# Substitutions in a minibinder for a metal-sensitive transcriptional regulator

The target is a metal-sensitive transcriptional regulator from Bacillales incertae sedis.

Target sequence: MDEQRNLNPPVASTGADPRPDRVAPEAGEAGALTCHLPSGRRGKISPQLRRDLERRMNRIEGQVRGIKGMIDAGAYCDDILHQITAAQNALSAVARLILESHIRTCVIPRLKEDDPDILEEFLRTVRAMMRTGV

Starting binder: SLKEILIEKLEEFVEEIERNIRRLADEAEDGGGDDDDKDAIIIILEELISLNRLLKGFIKVLKSILS

Every structure and every statement about binding here comes from a computed prediction, not a measurement.

## I to L at position 17, I to G at position 43

How does the starting binder fare with one substitution in each of its helices?

Prediction: The candidate ranks better and becomes the running best. L17 rests against target M130 as isoleucine did, and G43 still only grazes target N89. Elsewhere, binder D36 meets target H82, while binder E47 reaches target S92 and forms a salt bridge with R96. Removing a side chain at 43 may let the second helix settle closer, though neither substitution is tested alone.

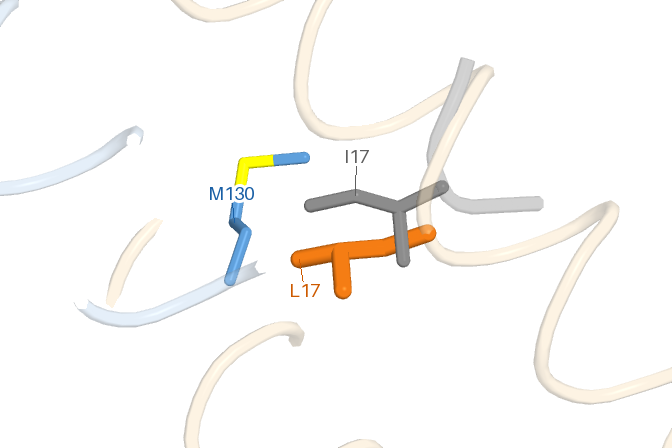
I to L at binder position 17 near target M130, with the old side chain gray, the new one orange and target residues blue. Dashes in these pictures mark polar contacts in a single prediction; the text counts only contacts that most of the models share.

## L to F at position 10, N to D at position 20, I to V at position 65

What follows from two substitutions in the first helix and one late in the second?

Prediction: The calculation strongly disfavors the candidate, and no reliable complex emerges. In the running best, L10 lightly touches target F122 and L123, I65 brushes target I108 and K112, and N20 has no lasting partner. A rigid ring at 10 might crowd the hydrophobic surface, but that is only an inference.

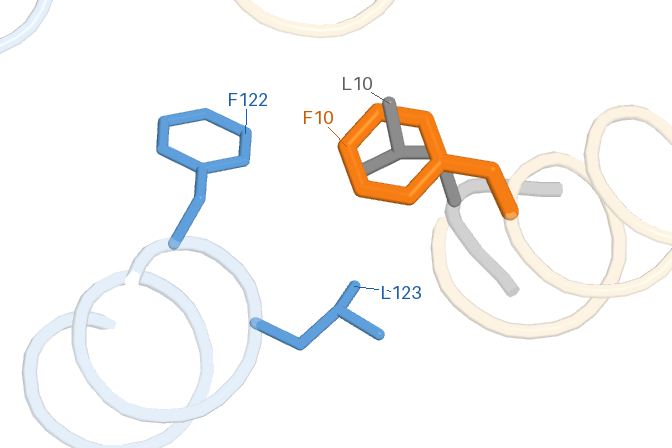
L to F at binder position 10 near target F122 and L123, with the variant overlaid on the earlier pose.

## L to I at position 2, K to T at position 3, I to K at position 44

Does reworking the binder's N-terminus, along with one second-helix site, make a difference?

Prediction: The candidate is predicted to bind more tightly, and all three substitutions carry forward. I2 trades leucine's contact with target D114 for light touches on L111, D115 and L119, and T3 now skims target L111. K44 still grazes target N89 but also extends toward the target's tail, T132 to V134. These contacts are too faint to explain the gain clearly.

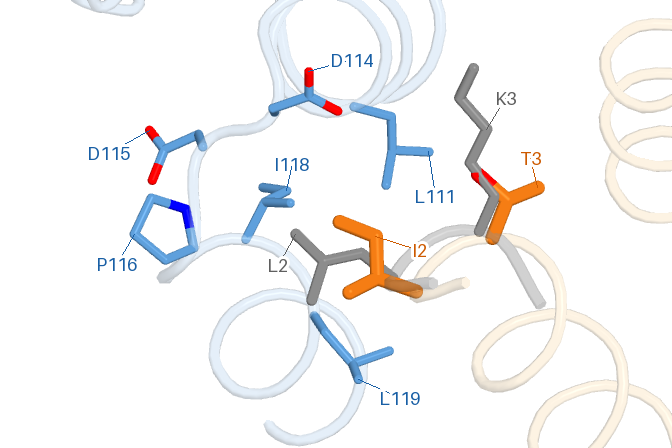
L to I at binder position 2 and K to T at position 3, near target L111, D114, D115 and L119.

## F to D at position 13, I to V at position 21, A to T at position 40

What happens when a first-helix aromatic becomes an acid, alongside two smaller changes?

Prediction: The candidate ranks far worse. F13 covers target L123, V126, R127 and M130, whereas D13 keeps only R127, now through a salt bridge, and M130. Binder L10 takes up L123 and V126. T40 sits more firmly against target T85, and V21 stays out of contact. Lost hydrophobic cover is one possible cost, but the contacts do not single out a cause.

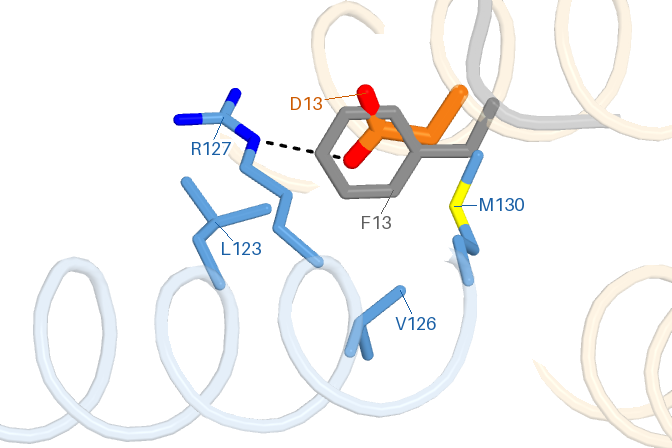
F to D at binder position 13, near target L123, V126, R127 and M130.

## I to S at position 2, L to I at position 17, D to T at position 37

How does the binder take two new hydroxyl side chains and a return to isoleucine?

Prediction: It comes out far behind in the prediction. S2 still brushes target L111 and L119 but loses D115, and I17 keeps target M130. The clearest loss is the hydrogen bond from binder D37 to target H82, which T37 merely grazes. Shorter, uncharged threonine may be a poorer partner for that histidine.

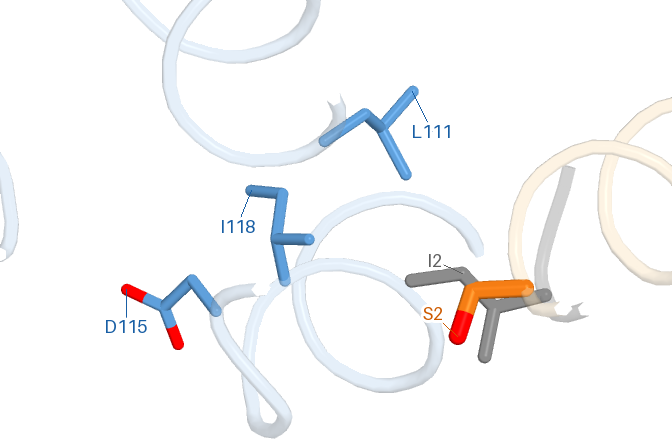
I to S at binder position 2, near target L111, D115 and I118.

## K to R at position 9, F to Y at position 13, L to E at position 62

What do two conservative first-helix substitutions and a new second-helix acid do together?

Prediction: The candidate underperforms badly in silico, with no dependable placement on the target. In the running best, K9 and F13 both lie against target L123, and L62 lightly touches target L111. A charge at 62 or a hydroxyl at 13 could be costly beside these leucines, but neither is isolated.

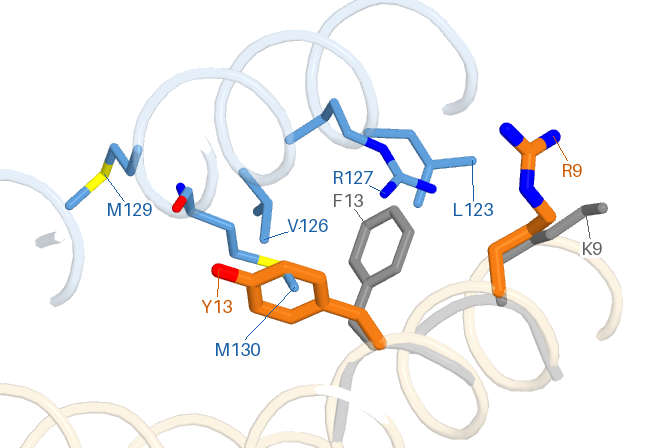
F to Y at binder position 13 and K to R at position 9, overlaid on the earlier pose near target L123, V126, R127 and M130.

## D to V at position 36, E to N at position 47, I to M at position 65

How does the second helix respond to losing two acids and gaining a methionine?

Prediction: The calculation favors the candidate, making it the running best. D36 lay close to target D78 and D79, so neutral V36 probably relieves repulsion. N47 gives up glutamate's salt bridge with target R96 but hydrogen-bonds to N89, R96 and the backbone of G133, and also touches V134. M65 settles against target K112, while binder L48 and L51 meet the target's tail. All three substitutions plausibly contribute.

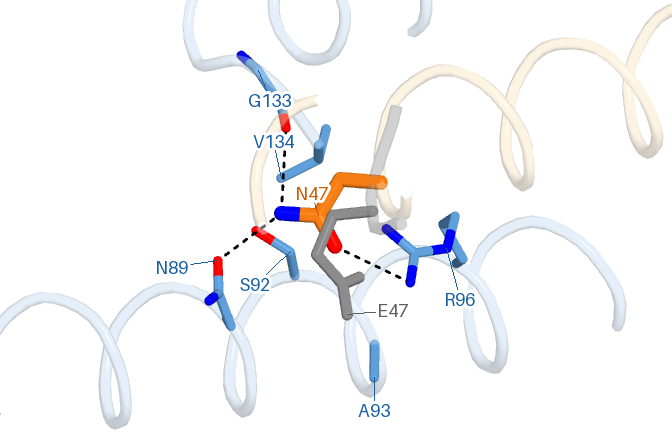
E to N at binder position 47, near target N89, S92, R96, G133 and V134.

## L to Y at position 17, S to A at position 50, L to F at position 54

What comes of replacing two leucines with aromatics while trimming a serine?

Prediction: The candidate ranks much worse, and its docking is uncertain. In the running best, L17 contacts target M130, S50 meets target R96, and L54 nestles among target R96, L99 and E100. Larger rings may not fit where the leucines do.

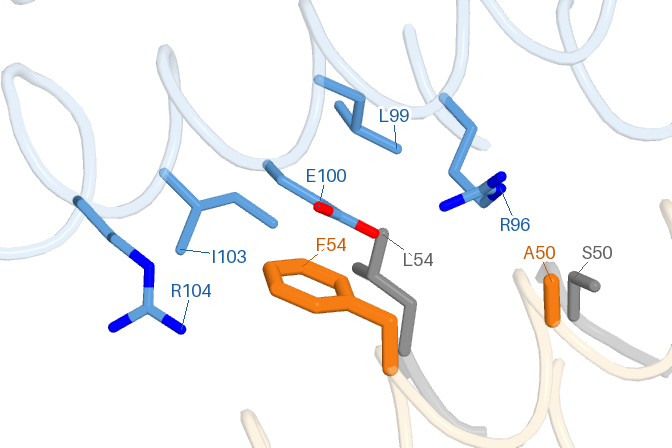
L to F at binder position 54 and S to A at position 50, near target R96, L99, E100 and I103.

## E to D at position 18, L to N at position 24, A to T at position 40

What about two polar replacements in the first helix, with threonine again at 40?

Prediction: The candidate ranks about level, so the running best stays. Positions 18 and 24 have no stable target contact before or after, and T40 only skims target H82 and T85. Binder N47 and L48 lose their links to target G133 at little apparent net cost.

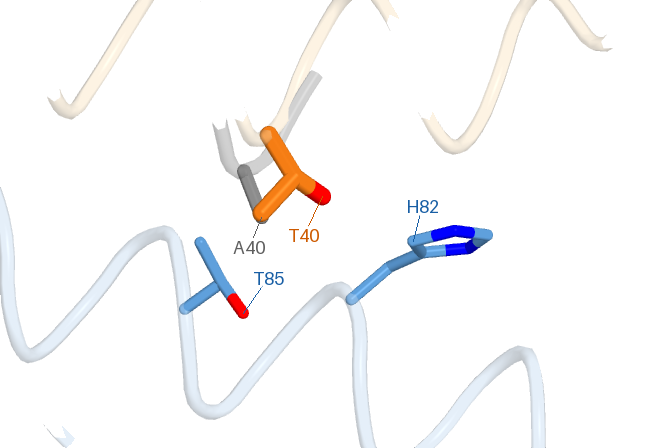
A to T at binder position 40, near target H82 and T85.

## D to S at position 35, S to A at position 50, G to R at position 57

How do three substitutions spread along the second helix fare?

Prediction: They come out ahead in the prediction and are kept. R57 forms a salt bridge with target E100, which glycine could not reach, and arginine also suits a helix better. A50 maintains the contact with target R96, and S35 newly grazes target H82, although binder N47 loses its bond to target G133. Alanine's presence here suggests that the aromatics were the trouble in the earlier A50 candidate.

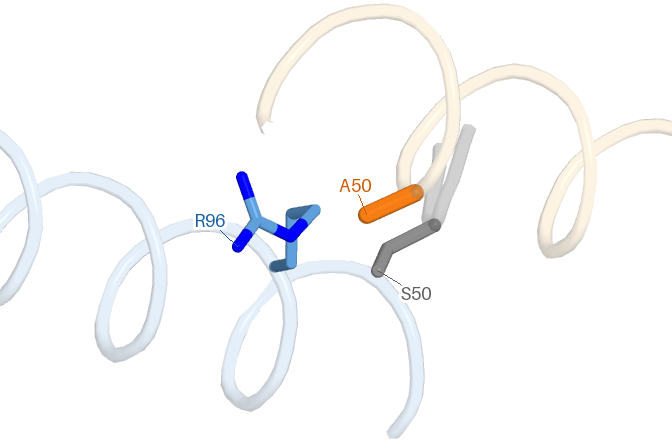
S to A at binder position 50, beside target R96.

## F to D at position 13, N to M at position 20, S to Q at position 67

What does aspartate at 13 do alongside new residues at 20 and the C-terminus?

Prediction: The calculation sees essentially no change, and the candidate is not kept. D13 again exchanges target L123 and V126 for a salt bridge with R127, while binder L10 covers L123. M20 adds contact with target M130, and Q67 finds no partner. Aspartate at 13 is therefore not always costly.

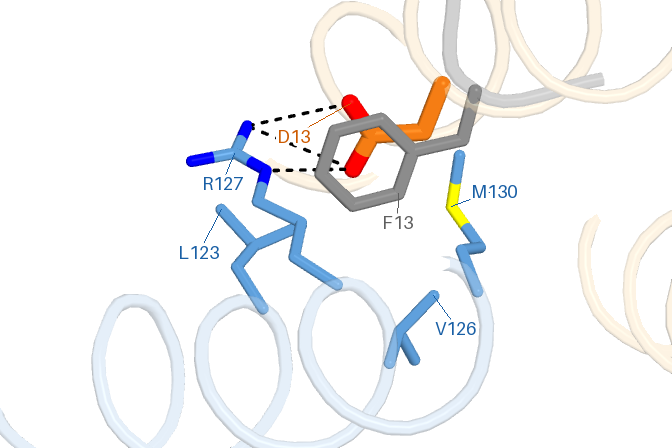
F to D at binder position 13, with target L123, V126, R127 and M130.

## F to D at position 13, E to H at position 46, L to A at position 48

And if that aspartate accompanies two substitutions in the middle of the second helix?

Prediction: The candidate outperforms the running best in silico and replaces it. D13 pairs with target R127 and touches M130, and binder L10 again takes over target L123. H46 has no steady partner, A48 drops leucine's contact with target G133, and binder L17 leaves target M130. The contacts do not explain the gain. Since D13 appears in worse, level and better candidates, its context seems to matter.

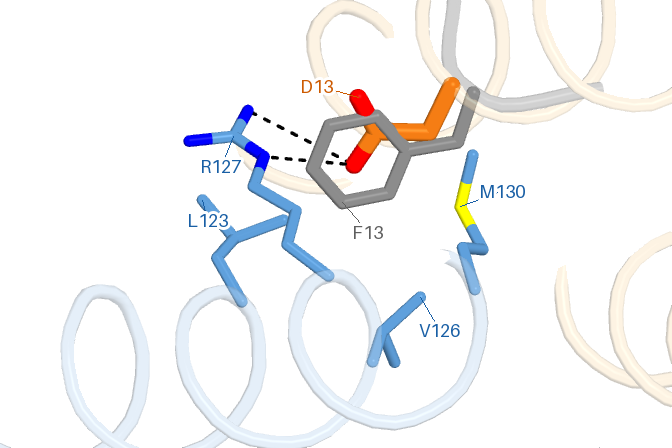
F to D at binder position 13, beside target L123, V126, R127 and M130.

## I to A at position 2, L to F at position 6, D to E at position 13

What happens when one first-helix side chain shrinks and two grow?

Prediction: The candidate is predicted to bind far more weakly. A2 loses its light target contacts. F6 keeps target L111 and L119 and reaches V107 and F122, but leaves L123. E13 retains the salt bridge to target R127 but loses M130. Despite some new second-helix contacts, binder I5 and L10 come away from target L119 and L123, suggesting that the ring displaces the first helix.

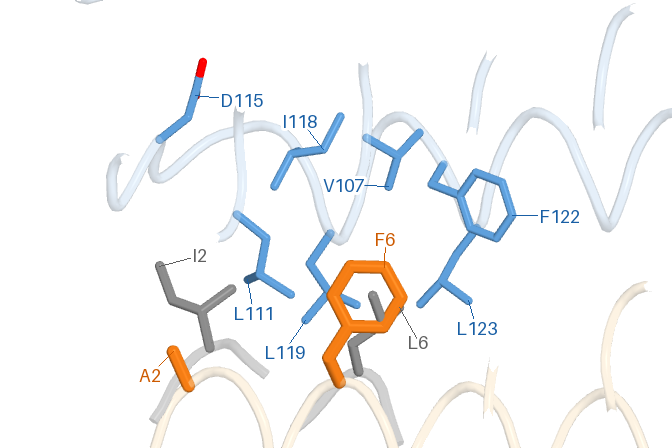
L to F at binder position 6 and I to A at position 2, near target V107, L111, L119, F122 and L123.

## L to I at position 6, E to H at position 16, A to V at position 50

How do two beta-branched residues and a histidine fare in the helices?

Prediction: The calculation heavily disfavors them and yields no trustworthy pose. In the running best, L6 fits against target L111, L119 and L123, E16 against M130, and A50 against R96. Branching next to the backbone suits helices less well and might spoil these fits.

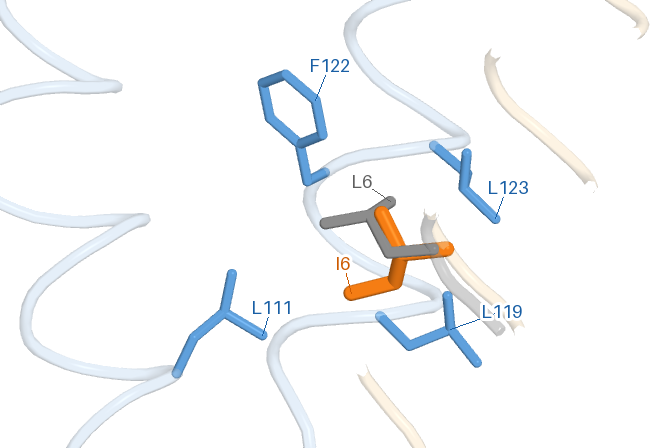
L to I at binder position 6, near target L111, L119, F122 and L123.

## D to V at position 13, G to H at position 43, A to Y at position 50

What if the acid at 13 turns hydrophobic and two small second-helix residues gain rings?

Prediction: The candidate ranks worse. H43 hydrogen-bonds to target N89 and S92, and Y50 to target E100. However, V13 cannot form the salt bridge with target R127, binder N47 loses its bond to target N89, and binder L10 and L54 leave target L123 and R96 respectively. The new bonds apparently do not repay those losses.

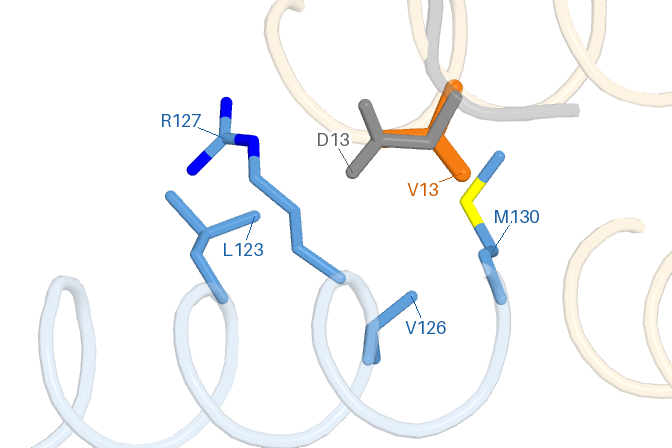
D to V at binder position 13, near target L123, V126, R127 and M130.

## T to S at position 3, L to S at position 10, L to I at position 51

What results from two serines in the first helix and a leucine isomer in the second?

Prediction: The candidate falls far behind in the prediction. S3 and I51 keep their predecessors' contacts, with target L111 and with M129 and M130 respectively. S10 loses target F122 and L123, although binder L6 picks up F122. Small, polar serine probably leaves this hydrophobic patch poorly covered, especially with F13 gone.

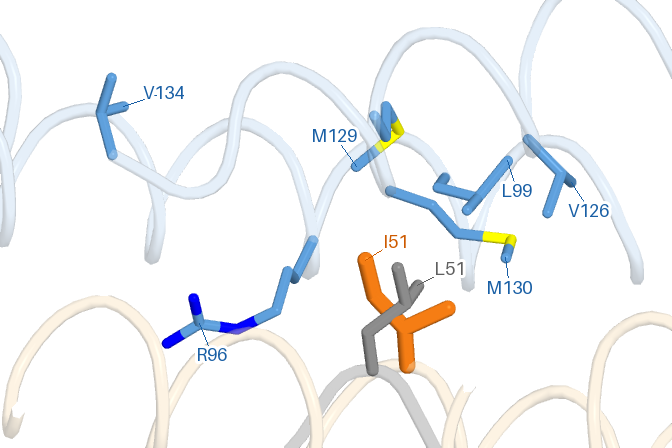
L to I at binder position 51, near target V126, M129, M130 and V134.

## D to N at position 39, A to L at position 40, L to K at position 54

How does the second helix take an amide, a larger hydrophobe and a new positive charge?

Prediction: The candidate is predicted to bind much more weakly, and none of the substituted residues holds a target contact. Gone are D39's hydrogen bond to target H82, A40's light touch on T85, and L54's fit among R96, L99 and E100. Lysine beside target R96 and hydrophobic L99 may be enough to dislodge the helix.

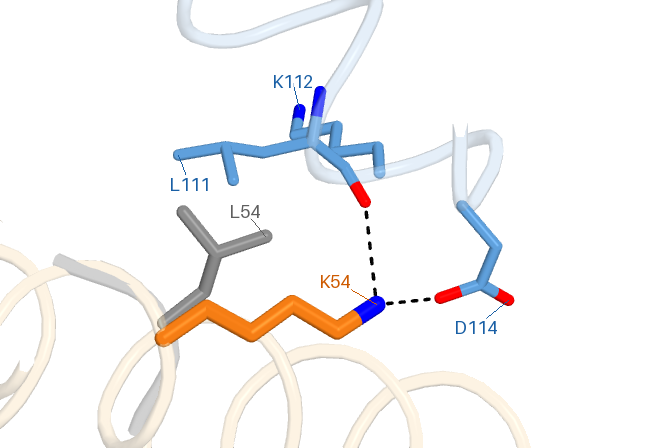
L to K at binder position 54, with the old binder overlaid on the new pose and target L111, K112 and D114 drawn.

## I to L at position 2, N to E at position 47

What happens when two positions return to their starting residues?

Prediction: The candidate underperforms in silico. L2 returns to target D114. E47 regains the salt bridge with target R96 and touches S92, but gives up asparagine's hydrogen bond to N89 and contact with V134. Binder V36 and D39 also lose interactions with target H82. Together with the earlier gain, this suggests that asparagine seats the helix better, though it is never tested alone.

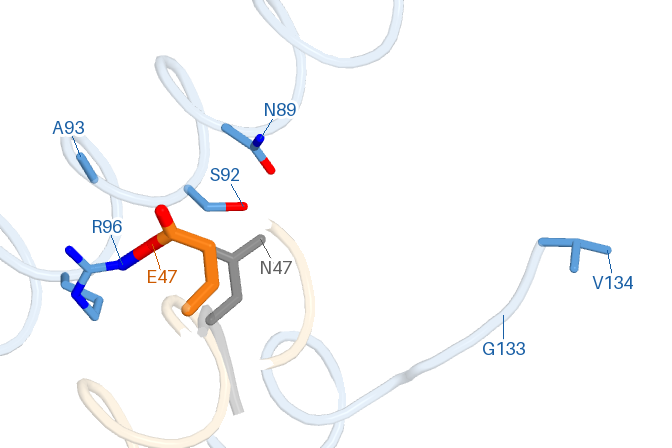
N to E at binder position 47, near target N89, S92, R96, G133 and V134.

## The overall best design

The overall best is the candidate that introduces D13, H46 and A48. It also carries I2, T3, L17, S35, V36, G43, K44, N47, A50, R57 and M65. It ranks far better than the starting design, and its interface is predicted with confidence.

Final binder: SITEILIEKLEEDVEELERNIRRLADEAEDGGGDSVDKDAIIGKLHNAIALNRLLKRFIKVLKSMLS

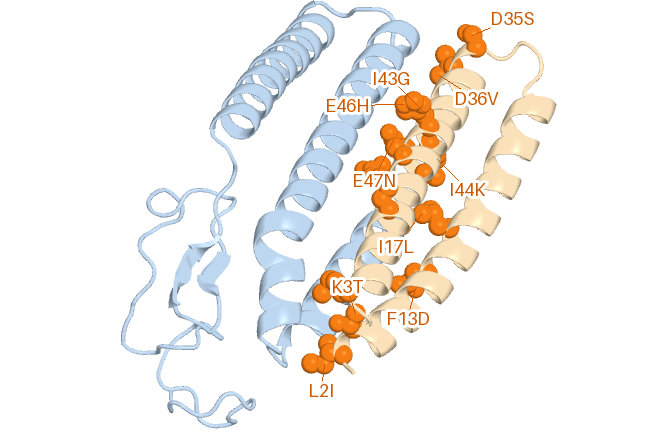
The final complex, with the target pale blue, the binder pale orange and side chains that differ from the start as orange spheres.

## What does this target want from a binder?

The predictions favor a hydrophobic center. Binder I5, L6 and L10 cover target L111, L119, F122 and L123, while L51, L54 and L55 meet target L99, V126, M129 and M130. Binder F58, never varied, lies against target I103, V107, I108 and F122.

Around that center, they favor matched polar partners: binder D39 with target H82, N47 with N89 and R96, R57 with E100 and, depending on context, D13 with R127. They also favor a neutral residue at 36, near target D78 and D79, and small residues at 43 and 50.

Because substitutions come in groups, the cautions are inferences. The predictions disfavor candidates that replace leucine at 6, 10 or 54, whether with a ring, an isomer, a small polar residue or a charge, and those that add hydrogen bonds at the expense of established contacts.